# Side-chain changes in a minibinder against a Pedobacter AraC family regulator

The target was a putative AraC family transcriptional regulator from Pedobacter sp. BAL39, possibly a single domain of the protein.

Target sequence: MEMRNIKMERLNLIIHNSANTAPNRIFNLFSTLLEKQFPVEDHTQPIELRSPSEFASRLNIHVNHLNRTLKTIAQKTTSQLINERILREAKSLLRHTDWSVATISFVLGFSELTNFHTFFKKHTNWSPVRFRHSFSS

The starting design was a helical minibinder of 72 residues.

Starting sequence: SKAEKELKKRFEIKLAVHDEFSRIVDEVGKAGNGPGAKKLKKKEKKLAVLANEADERYLKALKEYRKAKAAQ

A model of the two together, with the target as the first chain:
Amino acid sequence: MEMRNIKMERLNLIIHNSANTAPNRIFNLFSTLLEKQFPVEDHTQPIELRSPSEFASRLNIHVNHLNRTLKTIAQKTTSQLINERILREAKSLLRHTDWSVATISFVLGFSELTNFHTFFKKHTNWSPVRFRHSFSS
Amino acid sequence: SKAEKELKKRFEIKLAVHDEFSRIVDEVGKAGNGPGAKKLKKKEKKLAVLANEADERYLKALKEYRKAKAAQ
Repeated sequence: MEMRNIKMERLNLIIHNSANTAPNRIFNLFSTLLEKQFPVEDHTQPIELRSPSEFASRLNIHVNHLNRTLKTIAQKTTSQLINERILREAKSLLRHTDWSVATISFVLGFSELTNFHTFFKKHTNWSPVRFRHSFSS
Repeated sequence: SKAEKELKKRFEIKLAVHDEFSRIVDEVGKAGNGPGAKKLKKKEKKLAVLANEADERYLKALKEYRKAKAAQ
């Protein structure tokens, strides 16, 4: 009876500890939350999760823990992974919709058109309008 | 056609406004908090409004062009 109680306590500790040590699970959940927001099809509402803190809150972990996990598994910060996906969507929306640049900025969670413009030019060396029309030949 | 000419006109205006906006965004970045930065930021805000208006006028012209093409 008491020998079984000791074994059950050790088993419960092992189960509890393994549930807390799954960095690949955190990465997969983050990736799922990120990709669930895309492709953007509704020009009237921005994406829900934009900042590393918003993702960490949804995952119920501290933002520092999320960032360390993603650095370990993907060799990138949380912001880098988010920004790469945002940039990919921005390019897709510019090429495949006739939405205004202001609308694209809004749905991608930028507070001002200037911020989207700076972001896009930093990562592509093109203004959004120039990118949209650069491959029409 | 008249709709096609208006579309081309609005495209050129949109491109010119966005080019100037891009140039001013770069100048604001270079100025930081230095002399003239407040004036440049004010110009940036004005050009952001003009860029949005140019987009809206272009999209209206595009809608009218598509409507005219569909009637043919």

The site lay near the target's C-terminus, running from a loop at Asp98 to Ser100 across helical surfaces bearing Val101, Leu113, Thr114, His117, Lys121, Val129, Arg130, Arg132 and His133. All structures and binding effects were computed rather than measured, and may be mistaken. Each mutant was compared with the parent, the best design up to that point, and its changes were discarded unless it became the new parent.

## The two binder helices

K14Y replaced a lysine in the binder's first helix that hydrogen-bonded to target His133 and lay near the like-charged Arg132. The sequence containing K14Y was predicted to bind far more tightly and became the parent. Tyr14 kept the hydrogen bond and packed against target Val129 and His133. The gain probably came from added packing, relief of charge repulsion, or both.

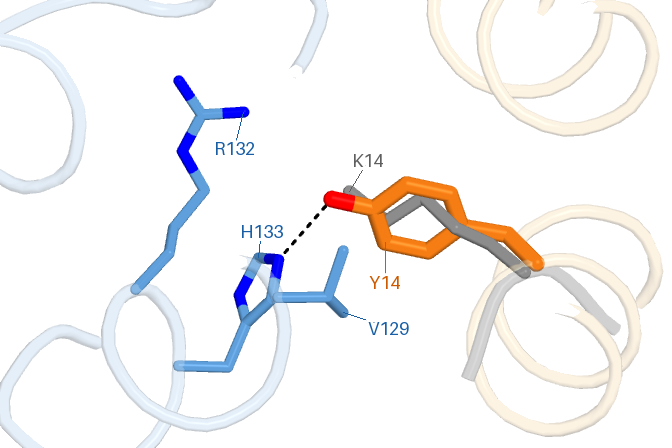
K14Y beside target Val129, Arg132 and His133, with the old side chain gray, the new one orange and target residues blue. Throughout, dashed lines are the polar contacts of just the one model drawn; some don't hold up in repeat predictions, and the text doesn't count them.

L59Y altered a leucine in the second helix that rested on target Asp98 and Ser100. All told, this mutant was predicted to bind more weakly. Tyr59 hydrogen-bonded to target Arg132 but gave up the loop contacts, which suggested that leucine's fit was worth more than the new bond.

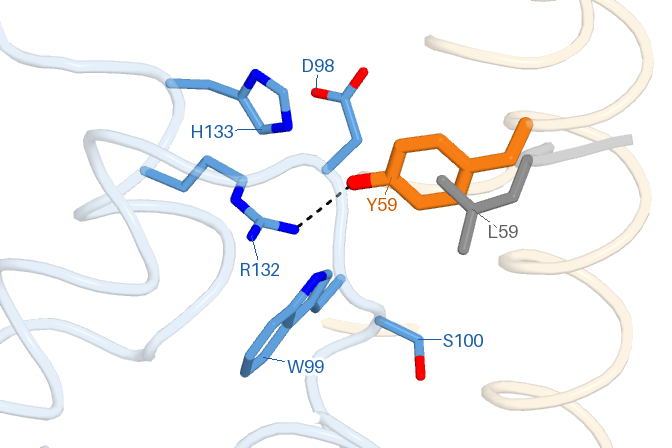
L59Y with target Asp98, Ser100 and Arg132.

I24V shortened a first-helix residue that had no steady contact with the target. The mutant showed essentially no change in computed affinity. Val24 also stayed clear of the target, so the lost methylene probably mattered little.

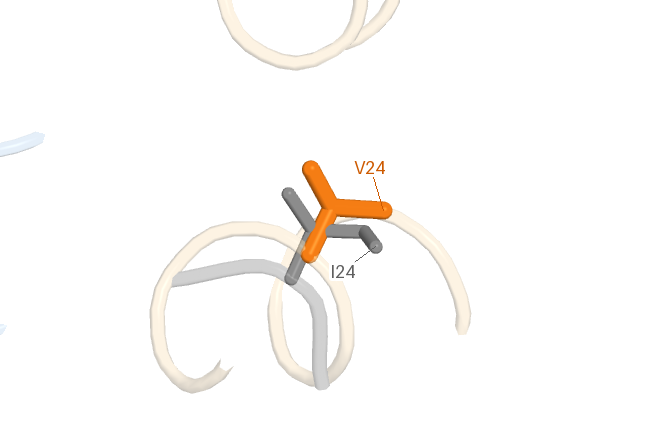
I24V, with no target residue close enough to be drawn.

F21Y, N52D and D55E were made together. Binder Phe21 had packed on target Leu113, Thr114 and His117, and Asn52 had grazed Ala102 and Leu113. Asp55 had rested on target Ser100 and hydrogen-bonded to the Val101 backbone. With these changes, the binder ended up binding far worse in the prediction.

Tyr21 traded packing on target Thr114 for a hydrogen bond, Asp52 remained marginal, and Glu55 added Val101 packing and a salt bridge to Arg132. Binder Glu44 also gained a hydrogen bond to Thr114, while binder His18 lost contact with Val101. Placing a hydroxyl or charge in a partly buried spot may have been costly, but no single change could be blamed.

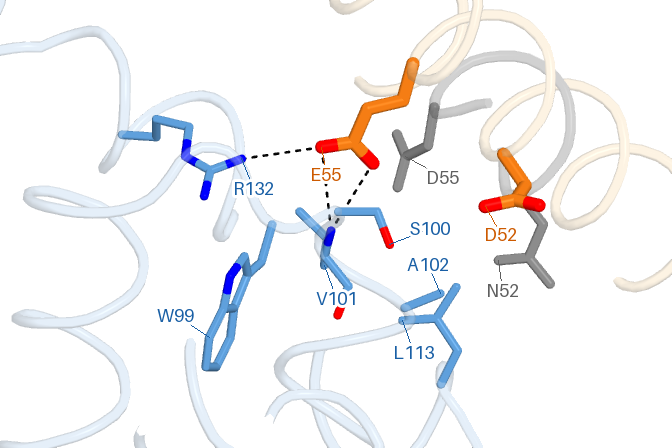
D55E and N52D with target Ser100, Val101, Ala102 and Arg132.

D19Q, F21L and L59P together altered the binder's salt bridge to target Arg130, its ring against Leu113, Thr114 and His117, and its packing on Asp98 and Ser100. This sequence was predicted to bind far more loosely. It could not be placed reliably on the target. Proline may have disrupted the second helix, although losing the ring could also have contributed.

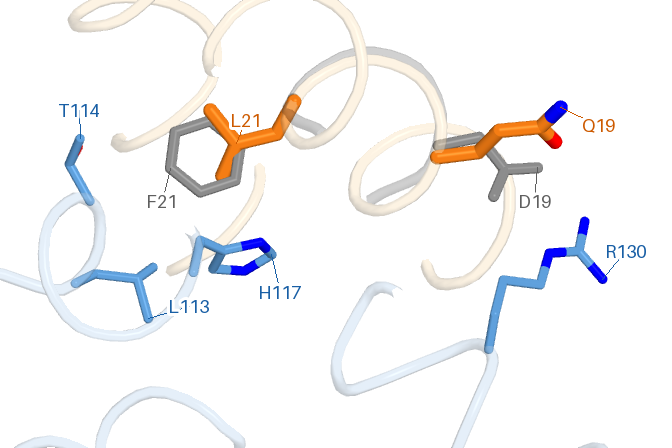
F21L and D19Q laid onto the parent's pose, with target Leu113, Thr114, His117 and Arg130.

## Contacts along the length of the site

F11L replaced the binder phenylalanine that packed on target His133. Overall, the mutant was expected to bind much more weakly. Leu11 only brushed His133, and binder Leu15 came into contact with it instead. Aliphatic side chains appeared to be poor substitutes for a flat ring against this histidine.

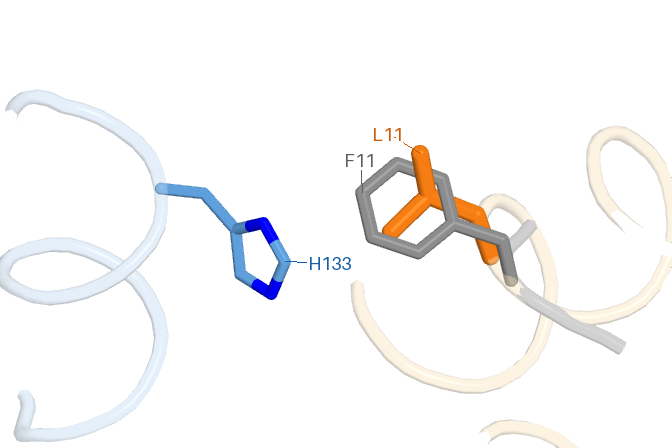
F11L beside target His133.

D26T removed a binder aspartate that lay against target Lys121 and formed a salt bridge with it. The result was a large loss in predicted affinity. The neutral Thr26 made no lasting contact, suggesting that the lysine needed a negative partner here.

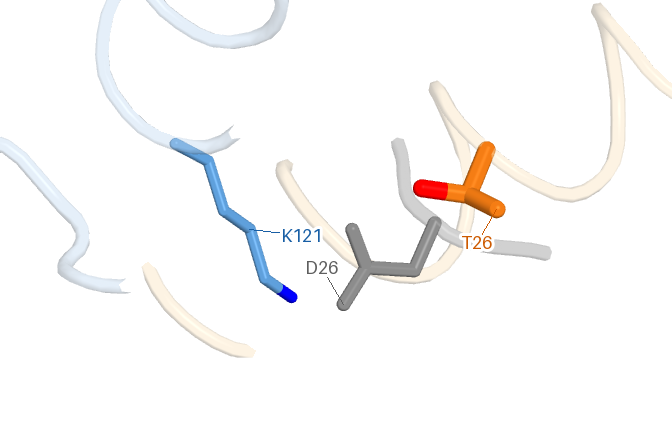
D26T beside target Lys121.

D55L replaced the binder aspartate that touched target Ser100 and hydrogen-bonded to the Val101 backbone. The binder ended up with far worse modelled binding, and no reliable arrangement of the complex emerged. Leucine is similar in size but cannot accept a hydrogen bond, so it probably left that backbone group unsatisfied.

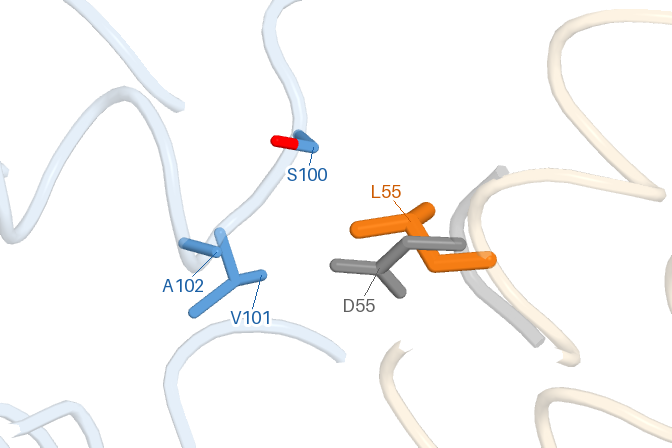
D55L laid onto the parent's pose, with target Ser100, Val101 and Ala102.

S22G, E44D and R66H came together. Binder Ser22 had hydrogen-bonded to target Lys121, Glu44 had packed on Thr114, and Arg66 had formed a salt bridge with Asp98. The sequence containing them was predicted to bind more loosely. Asp44 kept its packing and added a hydrogen bond to Thr114, but Gly22 merely grazed target His117 and His66 lost contact. The missing polar interactions, or glycine's low helix propensity, could have accounted for the decline.

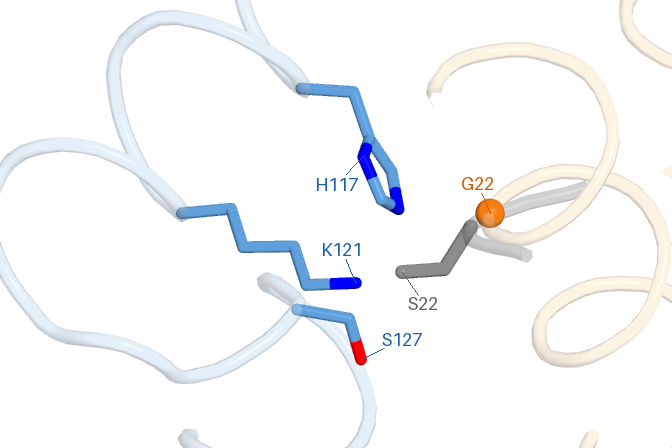
S22G with target His117, Lys121 and Ser127.

S22D, D55E and K60A altered the binder serine bonded to target Lys121, the aspartate bonded to the Val101 backbone, and a lysine with no steady target contact. All told, this mutant was predicted to bind more strongly, and it became the parent with all three changes.

Asp22 formed a salt bridge with target Lys121, hydrogen-bonded to His117, and packed against both and Ser127. Glu55 kept the backbone bond, packed on target Val101 and reached Arg132, while Ala60 made no contact. Binder Val25 gained packing on His117, and binder His18 lost it on Val101. Better charge pairing was a plausible cause, but this mutant alone could not apportion the credit.

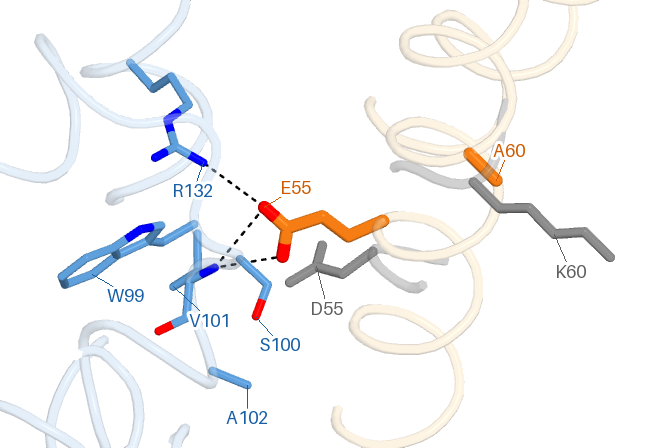
D55E and K60A with target Ser100, Val101 and Arg132.

## The margins of the interface

D19Y replaced the binder aspartate paired with target Arg130. Predicted affinity was essentially unchanged. Tyr19 found no steady contact, and binder Leu15 lost its packing on Arg130. The salt bridge apparently contributed little, perhaps because water competed for both charges.

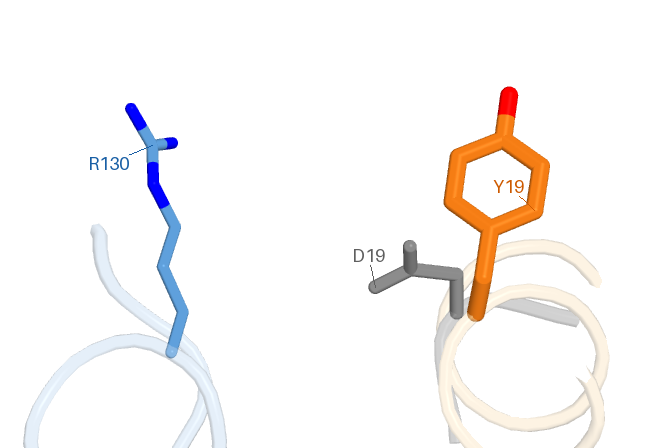
D19Y beside target Arg130.

E44P, L62I and R66L affected binder residues that had, respectively, packed on target Thr114, grazed Asp98 and formed a salt bridge with Asp98. Here the binder ended up far worse in predicted binding. Pro44 hardly reached Thr114, and Ile62 and Leu66 made no stable contact. Helix distortion by proline and the lost salt bridge were both possible causes.

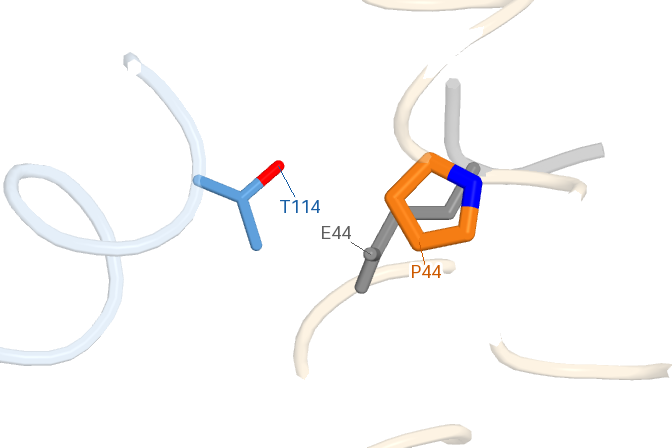
E44P beside target Thr114.

F11I again replaced the binder ring lying on target His133. The sequence containing F11I was predicted to bind much more loosely. Ile11 still packed on His133, as did binder Leu15, so the contacts alone did not explain the loss. Taken with F11L, it suggested a need for an aromatic face.

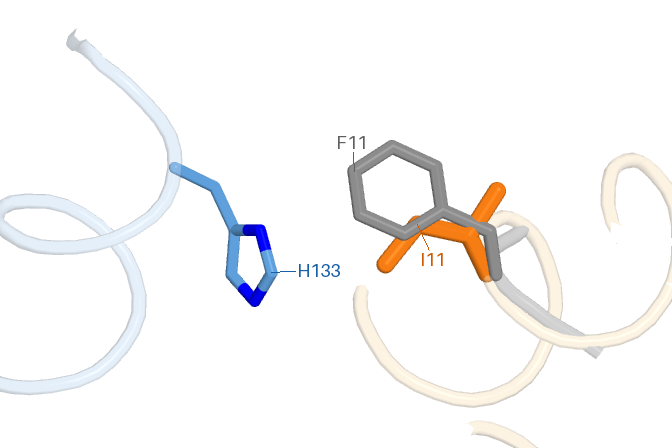
F11I beside target His133.

## The center of the interface and its flanks

D22S restored the original serine in place of the binder aspartate that engaged target His117, Lys121 and Ser127. On balance, the mutant was expected to bind far more weakly. Ser22 hydrogen-bonded to His117 and Lys121 but lacked the salt bridge and packing. This reversal pointed to Asp22 as a main source of the earlier three-change gain.

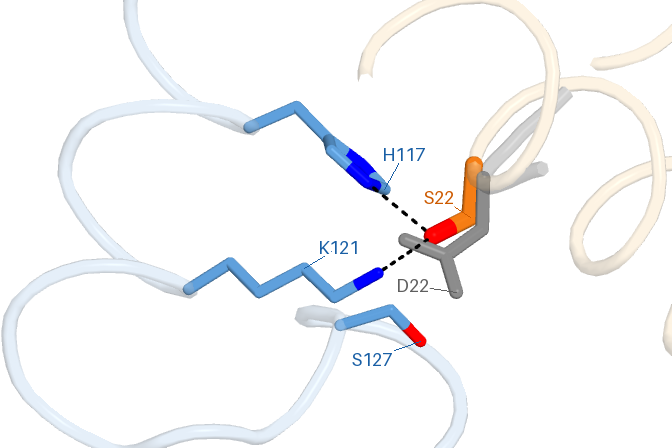
D22S with target His117, Lys121 and Ser127.

H18Y replaced a binder histidine that packed on target Val129. It gave a gain in predicted affinity, and the mutant became the parent. Tyr18 touched both target Val101 and Val129, although binder Leu15 lost contact with Arg130. The larger, less polar ring probably covered the valines better.

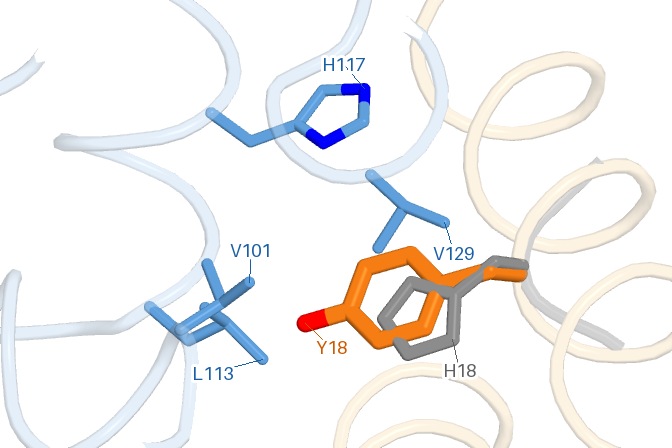
H18Y with target Val101, Leu113, His117 and Val129.

D19L again removed the binder's salt bridge to target Arg130. The binder ended up with about the same modelled binding as before. Leu19, like tyrosine, made no steady contact, supporting the view that this charge pair was dispensable.

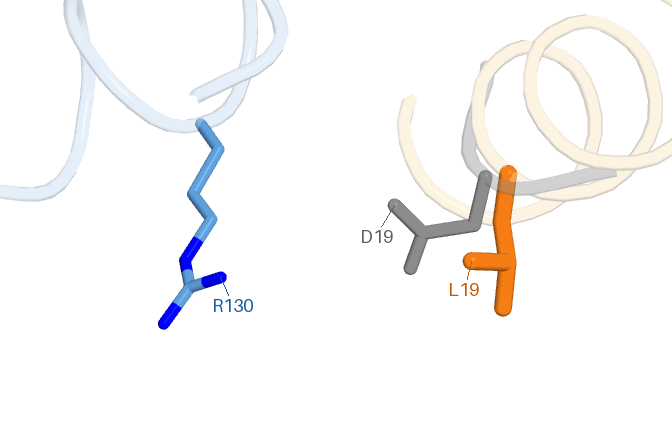
D19L beside target Arg130.

Y14F removed the hydroxyl from the binder tyrosine that packed on target Val129 and His133 and hydrogen-bonded to the latter. This sequence was predicted to bind about as tightly as the parent. Phe14 kept only the Val129 packing, and binder Tyr18 lost contact with target Val101. The advantage over lysine therefore seemed to lie in an uncharged ring rather than in the His133 contacts.

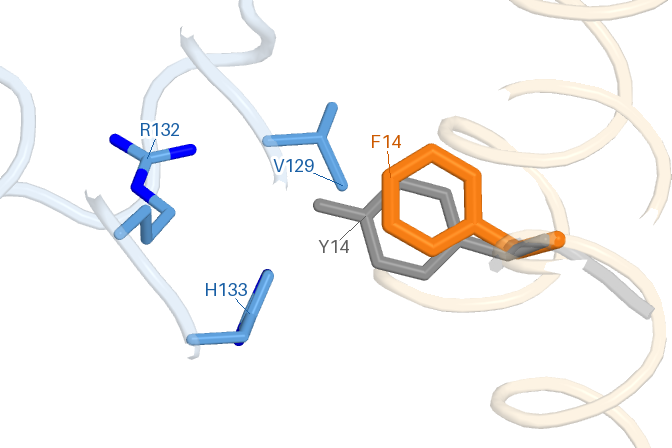
Y14F with target Val129, Arg132 and His133.

E55D shortened the binder glutamate that packed on target Ser100 and Val101, bonded to the Val101 backbone and paired with Arg132. All told, the mutant was predicted to bind no differently. Asp55 lost the salt bridge and Val101 packing but kept the Ser100 contact and backbone bond, while binder Asn52 gained packing on target Ala102. The backbone bond, which leucine could not make, was probably what mattered.

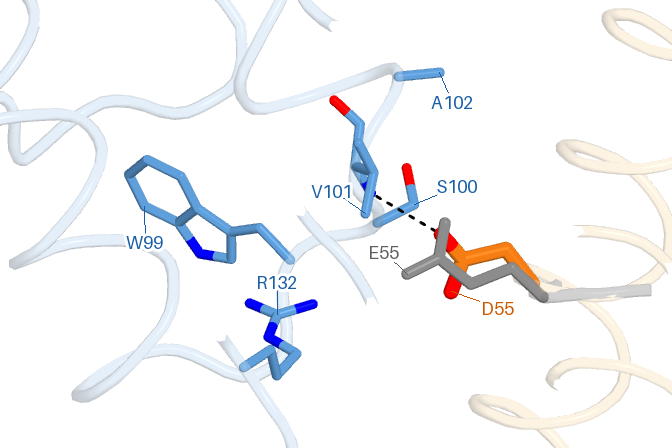
E55D with target Ser100, Val101 and Arg132.

## What the predictions favored

The best design carried K14Y, H18Y, S22D, D55E and K60A. It had a confidently modelled interface and was predicted to bind far better than the starting design.

Final sequence: SKAEKELKKRFEIYLAVYDEFDRIVDEVGKAGNGPGAKKLKKKEKKLAVLANEAEERYLAALKEYRKAKAAQ

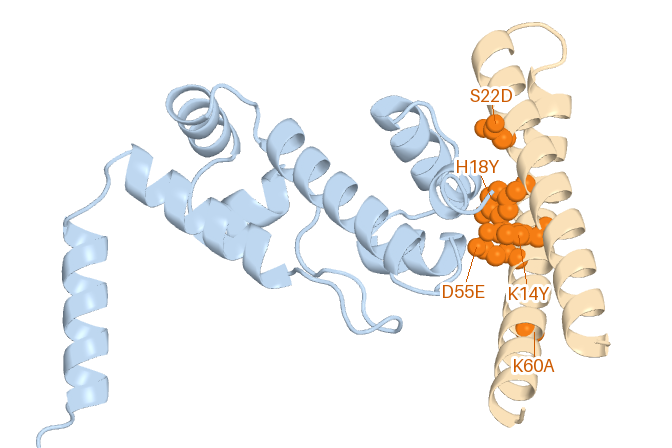
The final complex, with the target pale blue, the binder pale orange and side chains that differ from the start as orange spheres.

The predictions favored aromatic side chains along the binder's first helix: Phe11 against target His133, tyrosine or phenylalanine at 14 against Val129, and Tyr18 across Val101 and Val129. They also favored binder Asp22 and Asp26 around target Lys121, either acid at 55 to accept the Val101 backbone hydrogen bond, and leucine over tyrosine at 59. Binder Phe21, Glu44 and Arg66 were retained but never tested singly, while positions 19 and 24 tolerated the substitutions tried.

The changes to avoid, on these predictions, were aliphatic residues at binder position 11, a positive charge near target Arg132, neutral replacements for the acids facing Lys121, and leucine at 55. Proline in the second helix was also suspect, though it was only tried alongside other changes.